# Substitutions in a minibinder against aminoglycoside N(6')-acetyltransferase type 1

The target is aminoglycoside N(6')-acetyltransferase type 1, a bacterial enzyme that inactivates aminoglycoside antibiotics. Its site spans helices, strands and loops, mixing charged and aromatic side chains.

Target sequence: MTGLLVRAATNEDVEGWLRLRLALWPHGEEAEFLDDIRRLLDDGRAFVAEEDERLVGFAEFSLRPYAEGCESSPVPYLEGWYVRPDARRRGYGRALVSAFESWAREHGFREVASDVLLENTESQQAHEALGFQEVERLVVYRKELTRE

The starting binder has 75 residues and two helices: SWLLKRQFRHLLRSLKRKEKRFQFLSNFLAEAAKRGEDSPEVREAREEAKRVLEKMGKIIEAMEELLEEMEKENQ

A model of the two together, with the target as the first chain:
Amino acid sequence: MTGLLVRAATNEDVEGWLRLRLALWPHGEEAEFLDDIRRLLDDGRAFVAEEDERLVGFAEFSLRPYAEGCESSPVPYLEGWYVRPDARRRGYGRALVSAFESWAREHGFREVASDVLLENTESQQAHEALGFQEVERLVVYRKELTRE
Amino acid sequence: SWLLKRQFRHLLRSLKRKEKRFQFLSNFLAEAAKRGEDSPEVREAREEAKRVLEKMGKIIEAMEELLEEMEKENQ
């Protein structure tokens, strides 16, 4: 048993969530972030990871009318997914995504989507070997949810 | 809302990629038509162009929905 605590976000999490969001998106503005956070709380669209009574990670999502590669609409979309560097590789990231996927299954969704900035050095090297020059790209992921 | 702006930026990026792909397919089909070519590759390109147009329409609809949501936030 890992003892990892991942749970739905509450109003008590606003400040800790805001700090994690700013770590994920340093160019964001606090006022806009607070507006998003309050809206996401109202809709139940977030999970937090907690260690020693402090937040170490979060996952927030929306229902998007369009996501690249998806066949359904709307689709749950993992908008933000972040774990503090000093808490990584301890299972929090996986637990946050598992909570999101469980939510999606419980609400009848058959796929979810996500994106990530490409920091995959192996993929970058393969493209450069083929003569490509990367400027910037967004990789969108899709996962079909299995019934259980 | 920052999330709505983020969503809109992603839709714009997707639309631009679809437009570029459609332009490529359109040029390919125009050249094949000059030669009178109707190969499996030409037929496949024609079907892909149709799918790309359909996806562009869905992206535009999603952008319209987001713009309406942004207008509500500013009221």

All structures and binding outcomes here come from computation, not measurement. Each variant is built on and compared with the template, the best design so far.

## K5E + K18Q + I59V

Q: Does K5E + K18Q + I59V cost any binding to the target?

A: Yes, predicted binding falls. Binder Lys5 and Lys18 form salt bridges with target Glu32 and Glu68. Glu5 instead puts like charges together, and Gln18 only grazes Glu68, while Val59 keeps isoleucine's contact with target Tyr66. The lost charge pairing probably outweighs new contacts elsewhere.

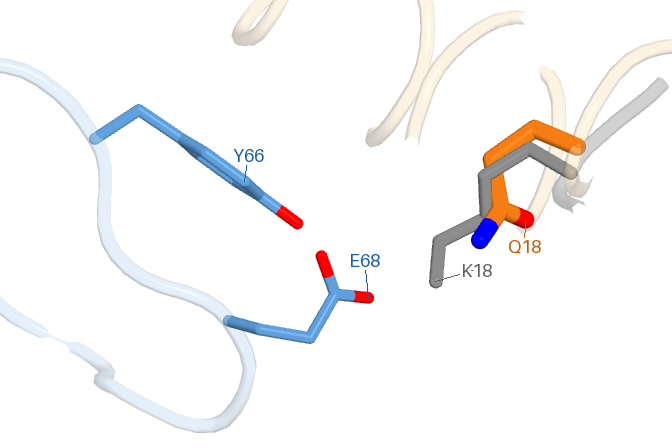
K18Q near target Tyr66 and Glu68, with the old side chain gray, the new one orange and target residues blue. In every panel, a dashed line is a polar contact in that particular model; the description keeps to bonds found in a majority of the models.

## R6N + R17Y + K18R

Q: Does R6N + R17Y + K18R render the binder less effective?

A: Yes, far less effective in the prediction. Binder Arg6 bridges to target Glu79 and Asp115, whereas the short, neutral Asn6 holds nothing steadily. Tyr17 gains packing against target Leu138, and Arg18 pairs with Glu136 as well as Glu68, so losing Arg6 is the likeliest cause.

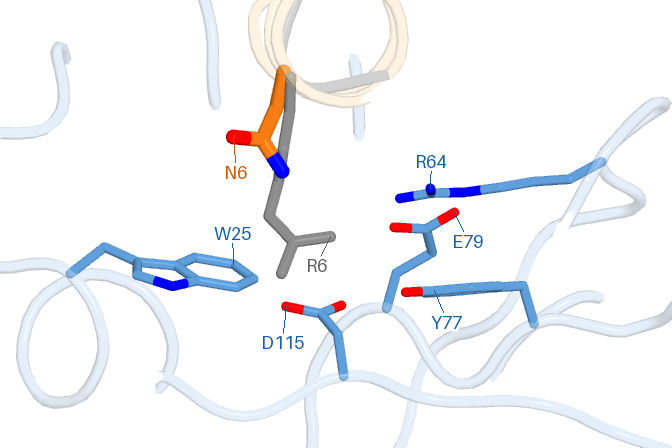
R6N with target Arg64, Glu79 and Asp115.

## S1H + K5R + S14H

Q: How does S1H + K5R + S14H affect the thermodynamic favourability of binding?

A: Predicted favourability goes down. Binder Arg5 preserves the bridge to target Glu32, and His14 adds packing against Glu68. However, His1 loses serine's hydrogen bond to target Asp36, and the backbone of binder Trp2 also releases Asp36. A bulky first residue may unsettle the helix tip.

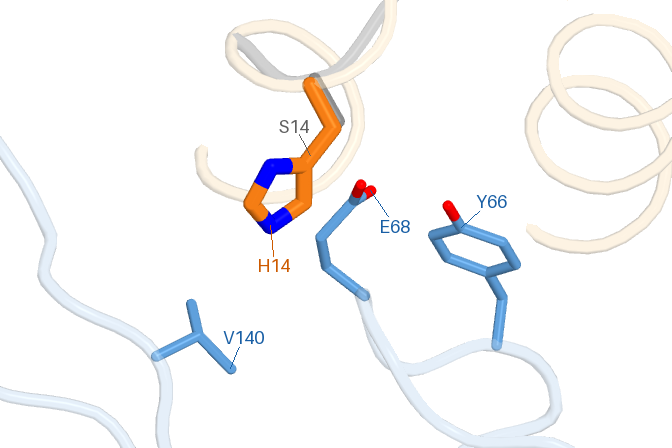
S14H with target Tyr66, Glu68 and Val140.

## R6L + L11K + E73T

Q: Would you expect R6L + L11K + E73T to help the binder engage?

A: No, it should hinder engagement severely, and no reliable bound arrangement emerges. The substitutions remove binder Arg6's pairing with target Glu79 and Asp115, Leu11's nonpolar surface against Tyr66, and Glu73's bridge to Arg39. Any of these could contribute.

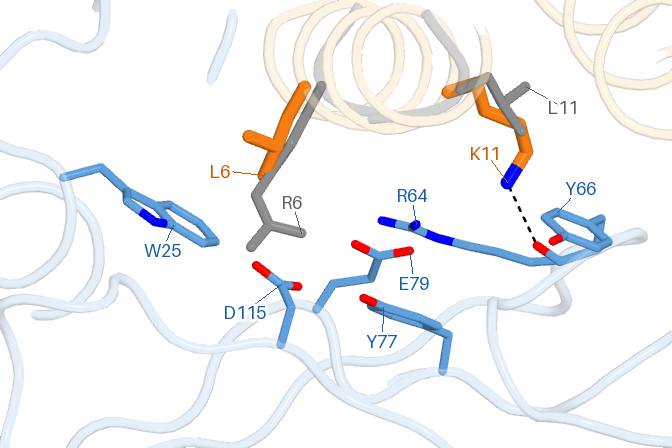
R6L and L11K with target Tyr66, Glu79 and Asp115.

## W2F + H10Q + E65I

Q: Would W2F + H10Q + E65I be worth keeping for binding purposes?

A: Yes, predicted binding improves, and this variant becomes the template. Binder Phe2 retains tryptophan's packing against target Trp25 and Phe33, though not Glu32. Gln10 keeps histidine's hydrogen bond to target Arg64 and trades Leu138 packing for a bond to Asp115, as an amide can both accept and donate. Ile65 offers target Pro65 a more hydrophobic partner than glutamate. The credit cannot be divided.

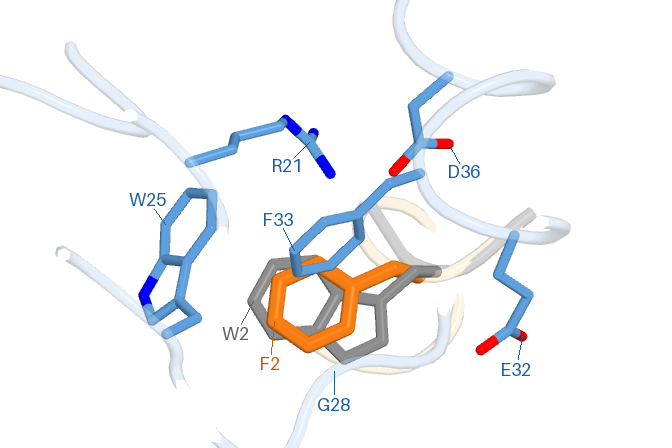
W2F with target Trp25, Glu32, Phe33 and Asp36.

## K18W + K58V + I59V

Q: Is there a binding cost to K18W + K58V + I59V?

A: Yes, modelled binding weakens. Binder Trp18 replaces the salt bridge to target Glu68 with a hydrogen bond. Both valines still meet target Tyr66, but are shorter and less suited to a helix. Weaker charge pairing and poorer packing are both plausible.

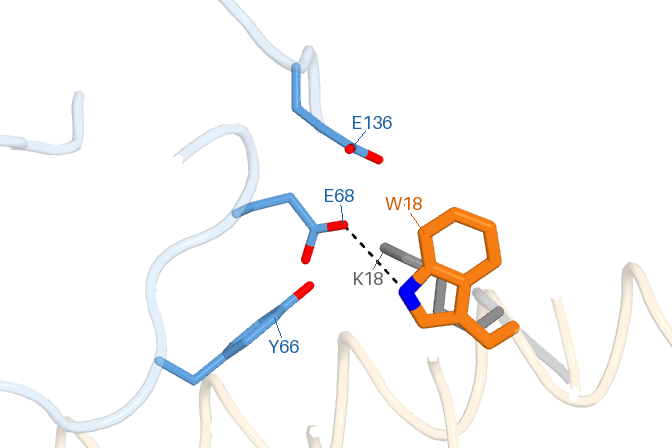
K18W with target Tyr66, Glu68 and Glu136.

## F2L + L3V + Q10R

Q: Is the binder less effective with F2L + L3V + Q10R?

A: Yes, predicted binding drops sharply, leaving no trustworthy placement. Binder position 2 loses its ring against target Trp25 and Phe33. Leu3, which nestles against target Asp36, Leu40 and Glu79, is shortened, and position 10 brings positive charge toward target Arg64. No single culprit is isolated.

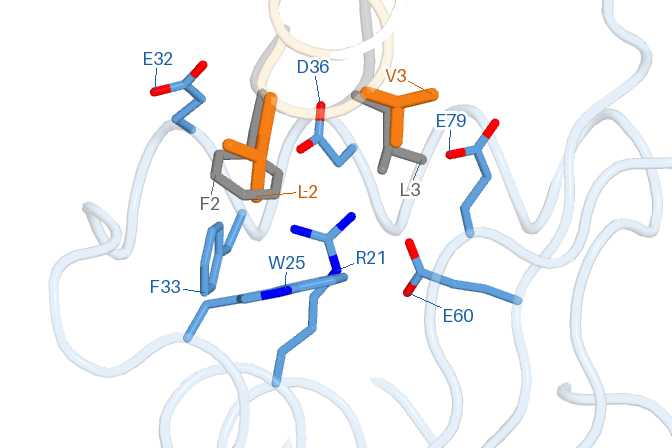
F2L and L3V with target Trp25, Phe33, Asp36 and Glu79.

## Q7E + K58R + E73L

Q: What does Q7E + K58R + E73L do to the favourability of binding?

A: Computed favourability rises, making this the new template. Binder Arg58 keeps lysine's packing on target Tyr66 and adds a hydrogen bond to the Cys70 backbone. Leu73 lies against target Arg39, which Glu73 only brushes in the preceding template. Glu7, like glutamine, rests on target Arg64, despite nearby acidic Glu79. The added contacts may explain the gain.

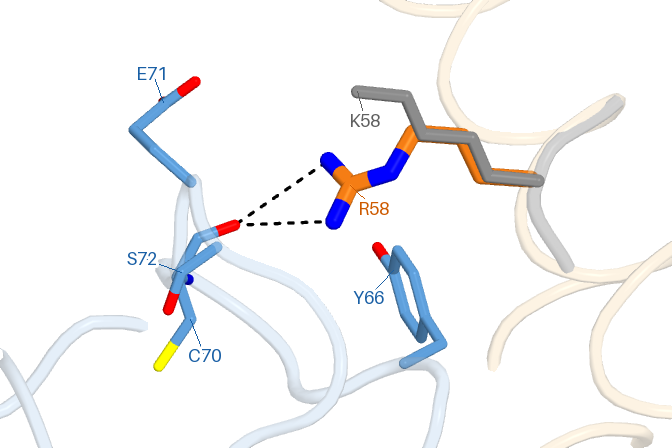
K58R with target Tyr66, Cys70, Glu71 and Ser72.

## R6Q + R58L + I59V

Q: Should R6Q + R58L + I59V help the binder engage the target?

A: No, it is expected to hinder engagement. Binder Gln6 cannot supply arginine's salt bridges to target Glu79 and Asp115. Leu58 and Val59 stay on target Tyr66, but the bond to Cys70 disappears. Both arginines seem to offer more than bulk.

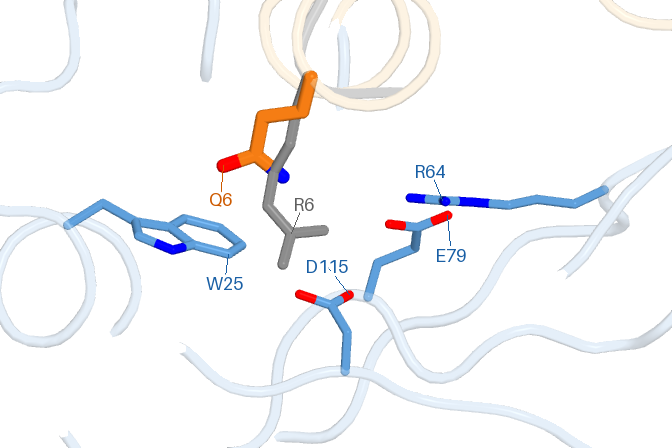
R6Q with target Trp25, Arg64, Glu79 and Asp115.

## L4V + Q10R + A62V

Q: If adopted, would L4V + Q10R + A62V earn its place?

A: No, predicted binding declines steeply. Binder Arg10 settles against target Leu138, abandoning glutamine's bonds to Arg64 and Asp115. Val4 loses only a faint contact with target Arg39. Val62 still meets target Pro65, but binder Ile65 leaves it and Arg58 releases Cys70, suggesting that the larger side chain displaces the second helix.

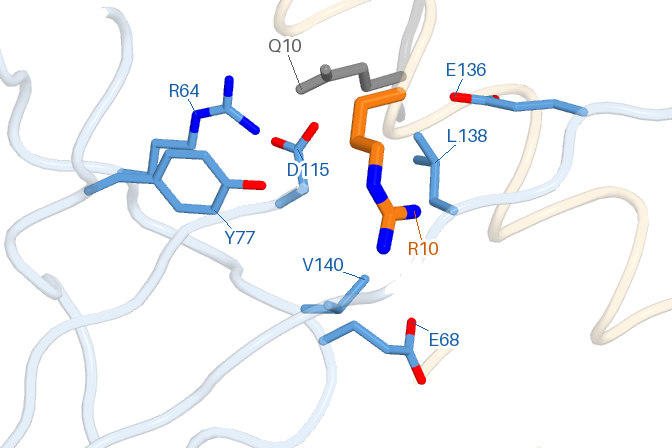
Q10R with target Arg64, Asp115 and Leu138.

## K5Q + R58E + I65A

Q: Does K5Q + R58E + I65A sacrifice any binding?

A: Yes, binding is predicted to weaken. Neutral binder Gln5 gives up the bridge to target Glu32. Glu58 loses the Cys70 bond and scarcely reaches target Tyr66, while Ala65 appears too short to hold Pro65. Each loss could matter.

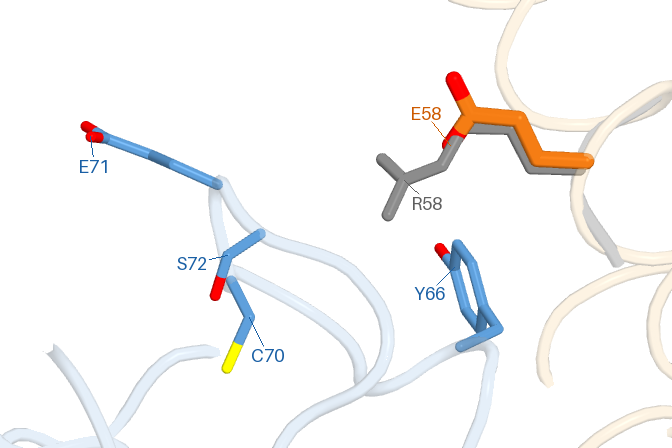
R58E with target Tyr66, Cys70 and Glu71.

## S1R + L4E + K5Y

Q: Does S1R + L4E + K5Y make the binder less effective?

A: Yes, according to the prediction. Binder Ser1 hydrogen-bonds to target Asp36 and Arg39, whereas Arg1 sets positive charge beside Arg39. Glu4 replaces a peripheral leucine with negative charge near Asp36, and Tyr5 drops the bridge to target Glu32. Mismatched charges are a likely explanation.

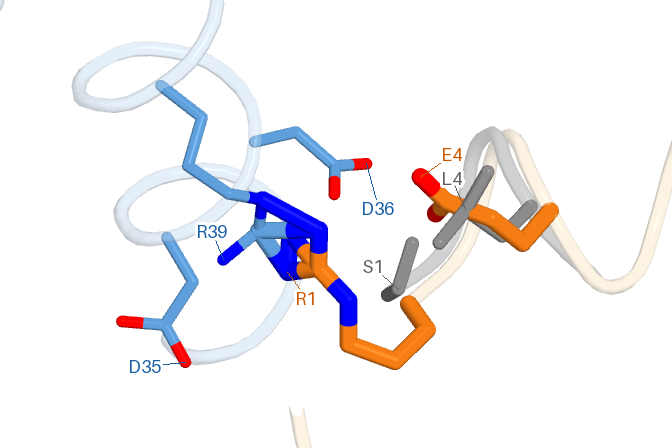
S1R and L4E with target Asp35, Asp36 and Arg39.

## K5N + R58W + A62F

Q: How does binding favourability respond to K5N + R58W + A62F?

A: It falls greatly in the model. Binder Asn5 loses target Glu32, and Trp58 holds neither Tyr66 nor Cys70. Phe62 reaches target Tyr66 as well as Pro65, but binder Ile65 and Leu73 lose their partners. The large rings may push the second helix away.

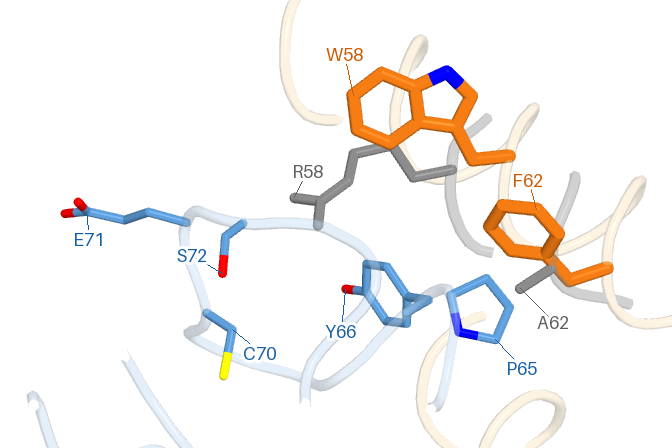
A62F and R58W with target Pro65, Tyr66 and Cys70.

## E7R + Q10F + L73I

Q: Would you expect E7R + Q10F + L73I to aid engagement?

A: No, predicted engagement worsens. Binder Phe10 touches target Asp115 but cannot reproduce glutamine's hydrogen bonds there or to Arg64, a plausible cost. Arg7 still packs against Arg64, now with the same charge. Ile73 retains contact with target Arg39, while binder Ala62 slips off Pro65.

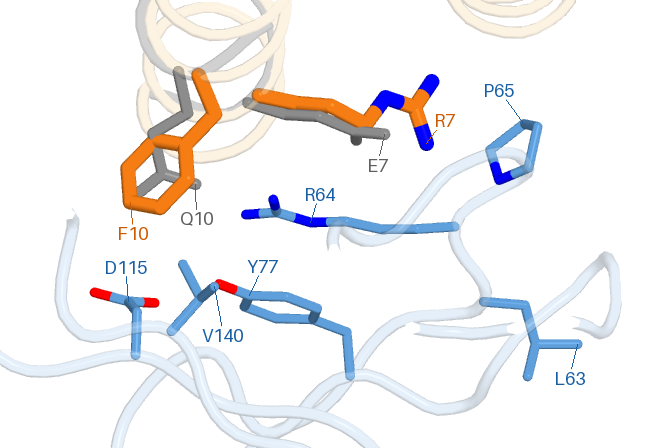
Q10F and E7R with target Arg64, Tyr77 and Asp115.

## E47A + K55N + L67E

Q: Is E47A + K55N + L67E worth keeping for binding?

A: Yes, predicted binding improves, and the variant becomes the template. Binder Asn55 packs against target Tyr66, which lysine only grazes, and binder Leu66 now meets target Pro65. Positions 47 and 67 make no lasting target contact before or after, so contacts cannot explain any part they play.

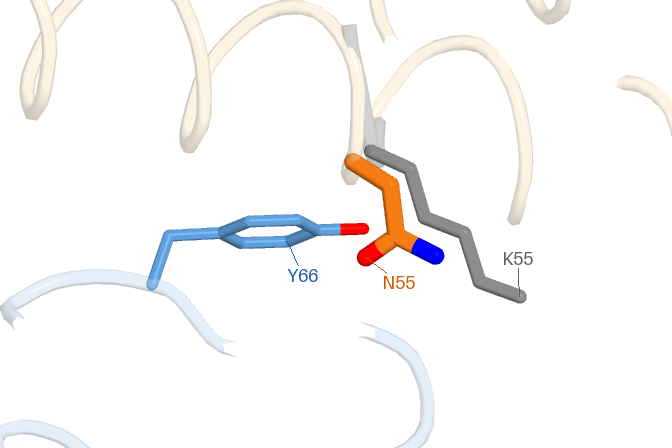
K55N with target Tyr66.

## R13E + V52T + L66V

Q: Does R13E + V52T + L66V cost anything in binding?

A: No, predicted binding holds about level, and the template is retained. Binder positions 13 and 52 lack stable target contacts with either residue. Val66 loses leucine's contact with target Pro65, which therefore seems dispensable here.

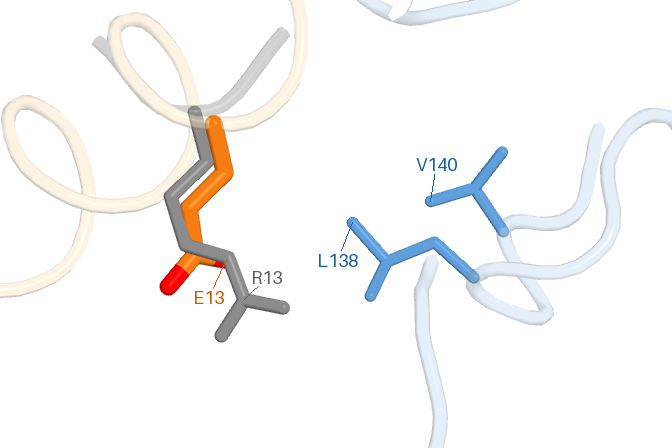
R13E with target Leu138 and Val140.

## E7D + A62G + L73V

Q: Does E7D + A62G + L73V leave the binder less effective?

A: Yes, much less effective in the model, although binder Asp7 adds a salt bridge to its packing on target Arg64. Gly62 nearly loses target Pro65, and Val73 nearly loses Arg39. Reduced packing and glycine's tendency to loosen helices probably outweigh the new bridge.

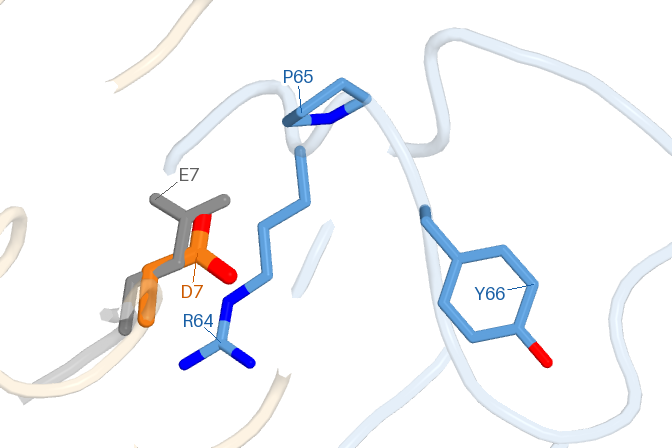
E7D with target Arg64, Pro65 and Tyr66.

## What this target wants

The best design carries W2F + H10Q + E65I, Q7E + K58R + E73L and E47A + K55N + L67E. It is predicted to bind far better than the start, with a confidently modelled interface.

Final sequence: SFLLKREFRQLLRSLKRKEKRFQFLSNFLAEAAKRGEDSPEVREARAEAKRVLENMGRIIEAMEILEEEMEKLNQ

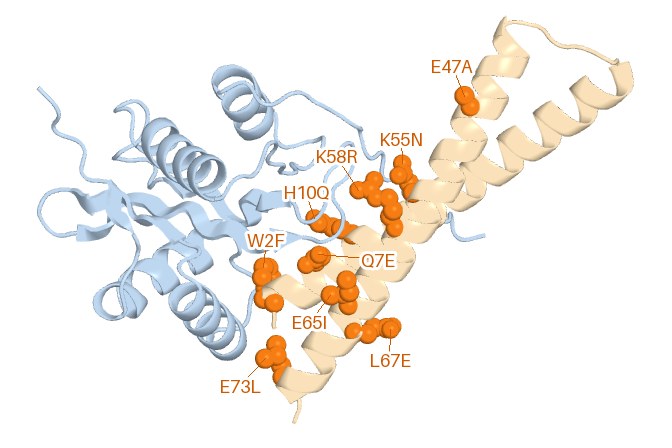
The final complex, with the target pale blue, the binder pale orange and side chains that differ from the start as orange spheres.

Because substitutions come in groups, individual preferences are inferences. At the start of the binder, the predictions favor small, polar Ser1 beside target Asp36 and Arg39, aromatic Phe2 against Trp25 and Phe33, and Leu3 against Leu40. Further along the first helix, they favor positive binder residues facing target acids: Lys5 at Glu32, Arg6 at Glu79 and Asp115, and Lys18 at Glu68. Binder Gln10 links target Arg64 and Asp115, with Glu7 resting on Arg64.

Around target Pro65 and Tyr66, the predictions favor close packing by binder Leu11, Asn55, Arg58, Ile59, Ala62 and Ile65. Arg58 also reaches the target's Cys70 backbone, and hydrophobic Leu73 covers Arg39.

They disfavor removing the positive charges at binder positions 5, 6 and 18, placing arginine or phenylalanine at 10, and either enlarging Ala62 or reducing it to glycine.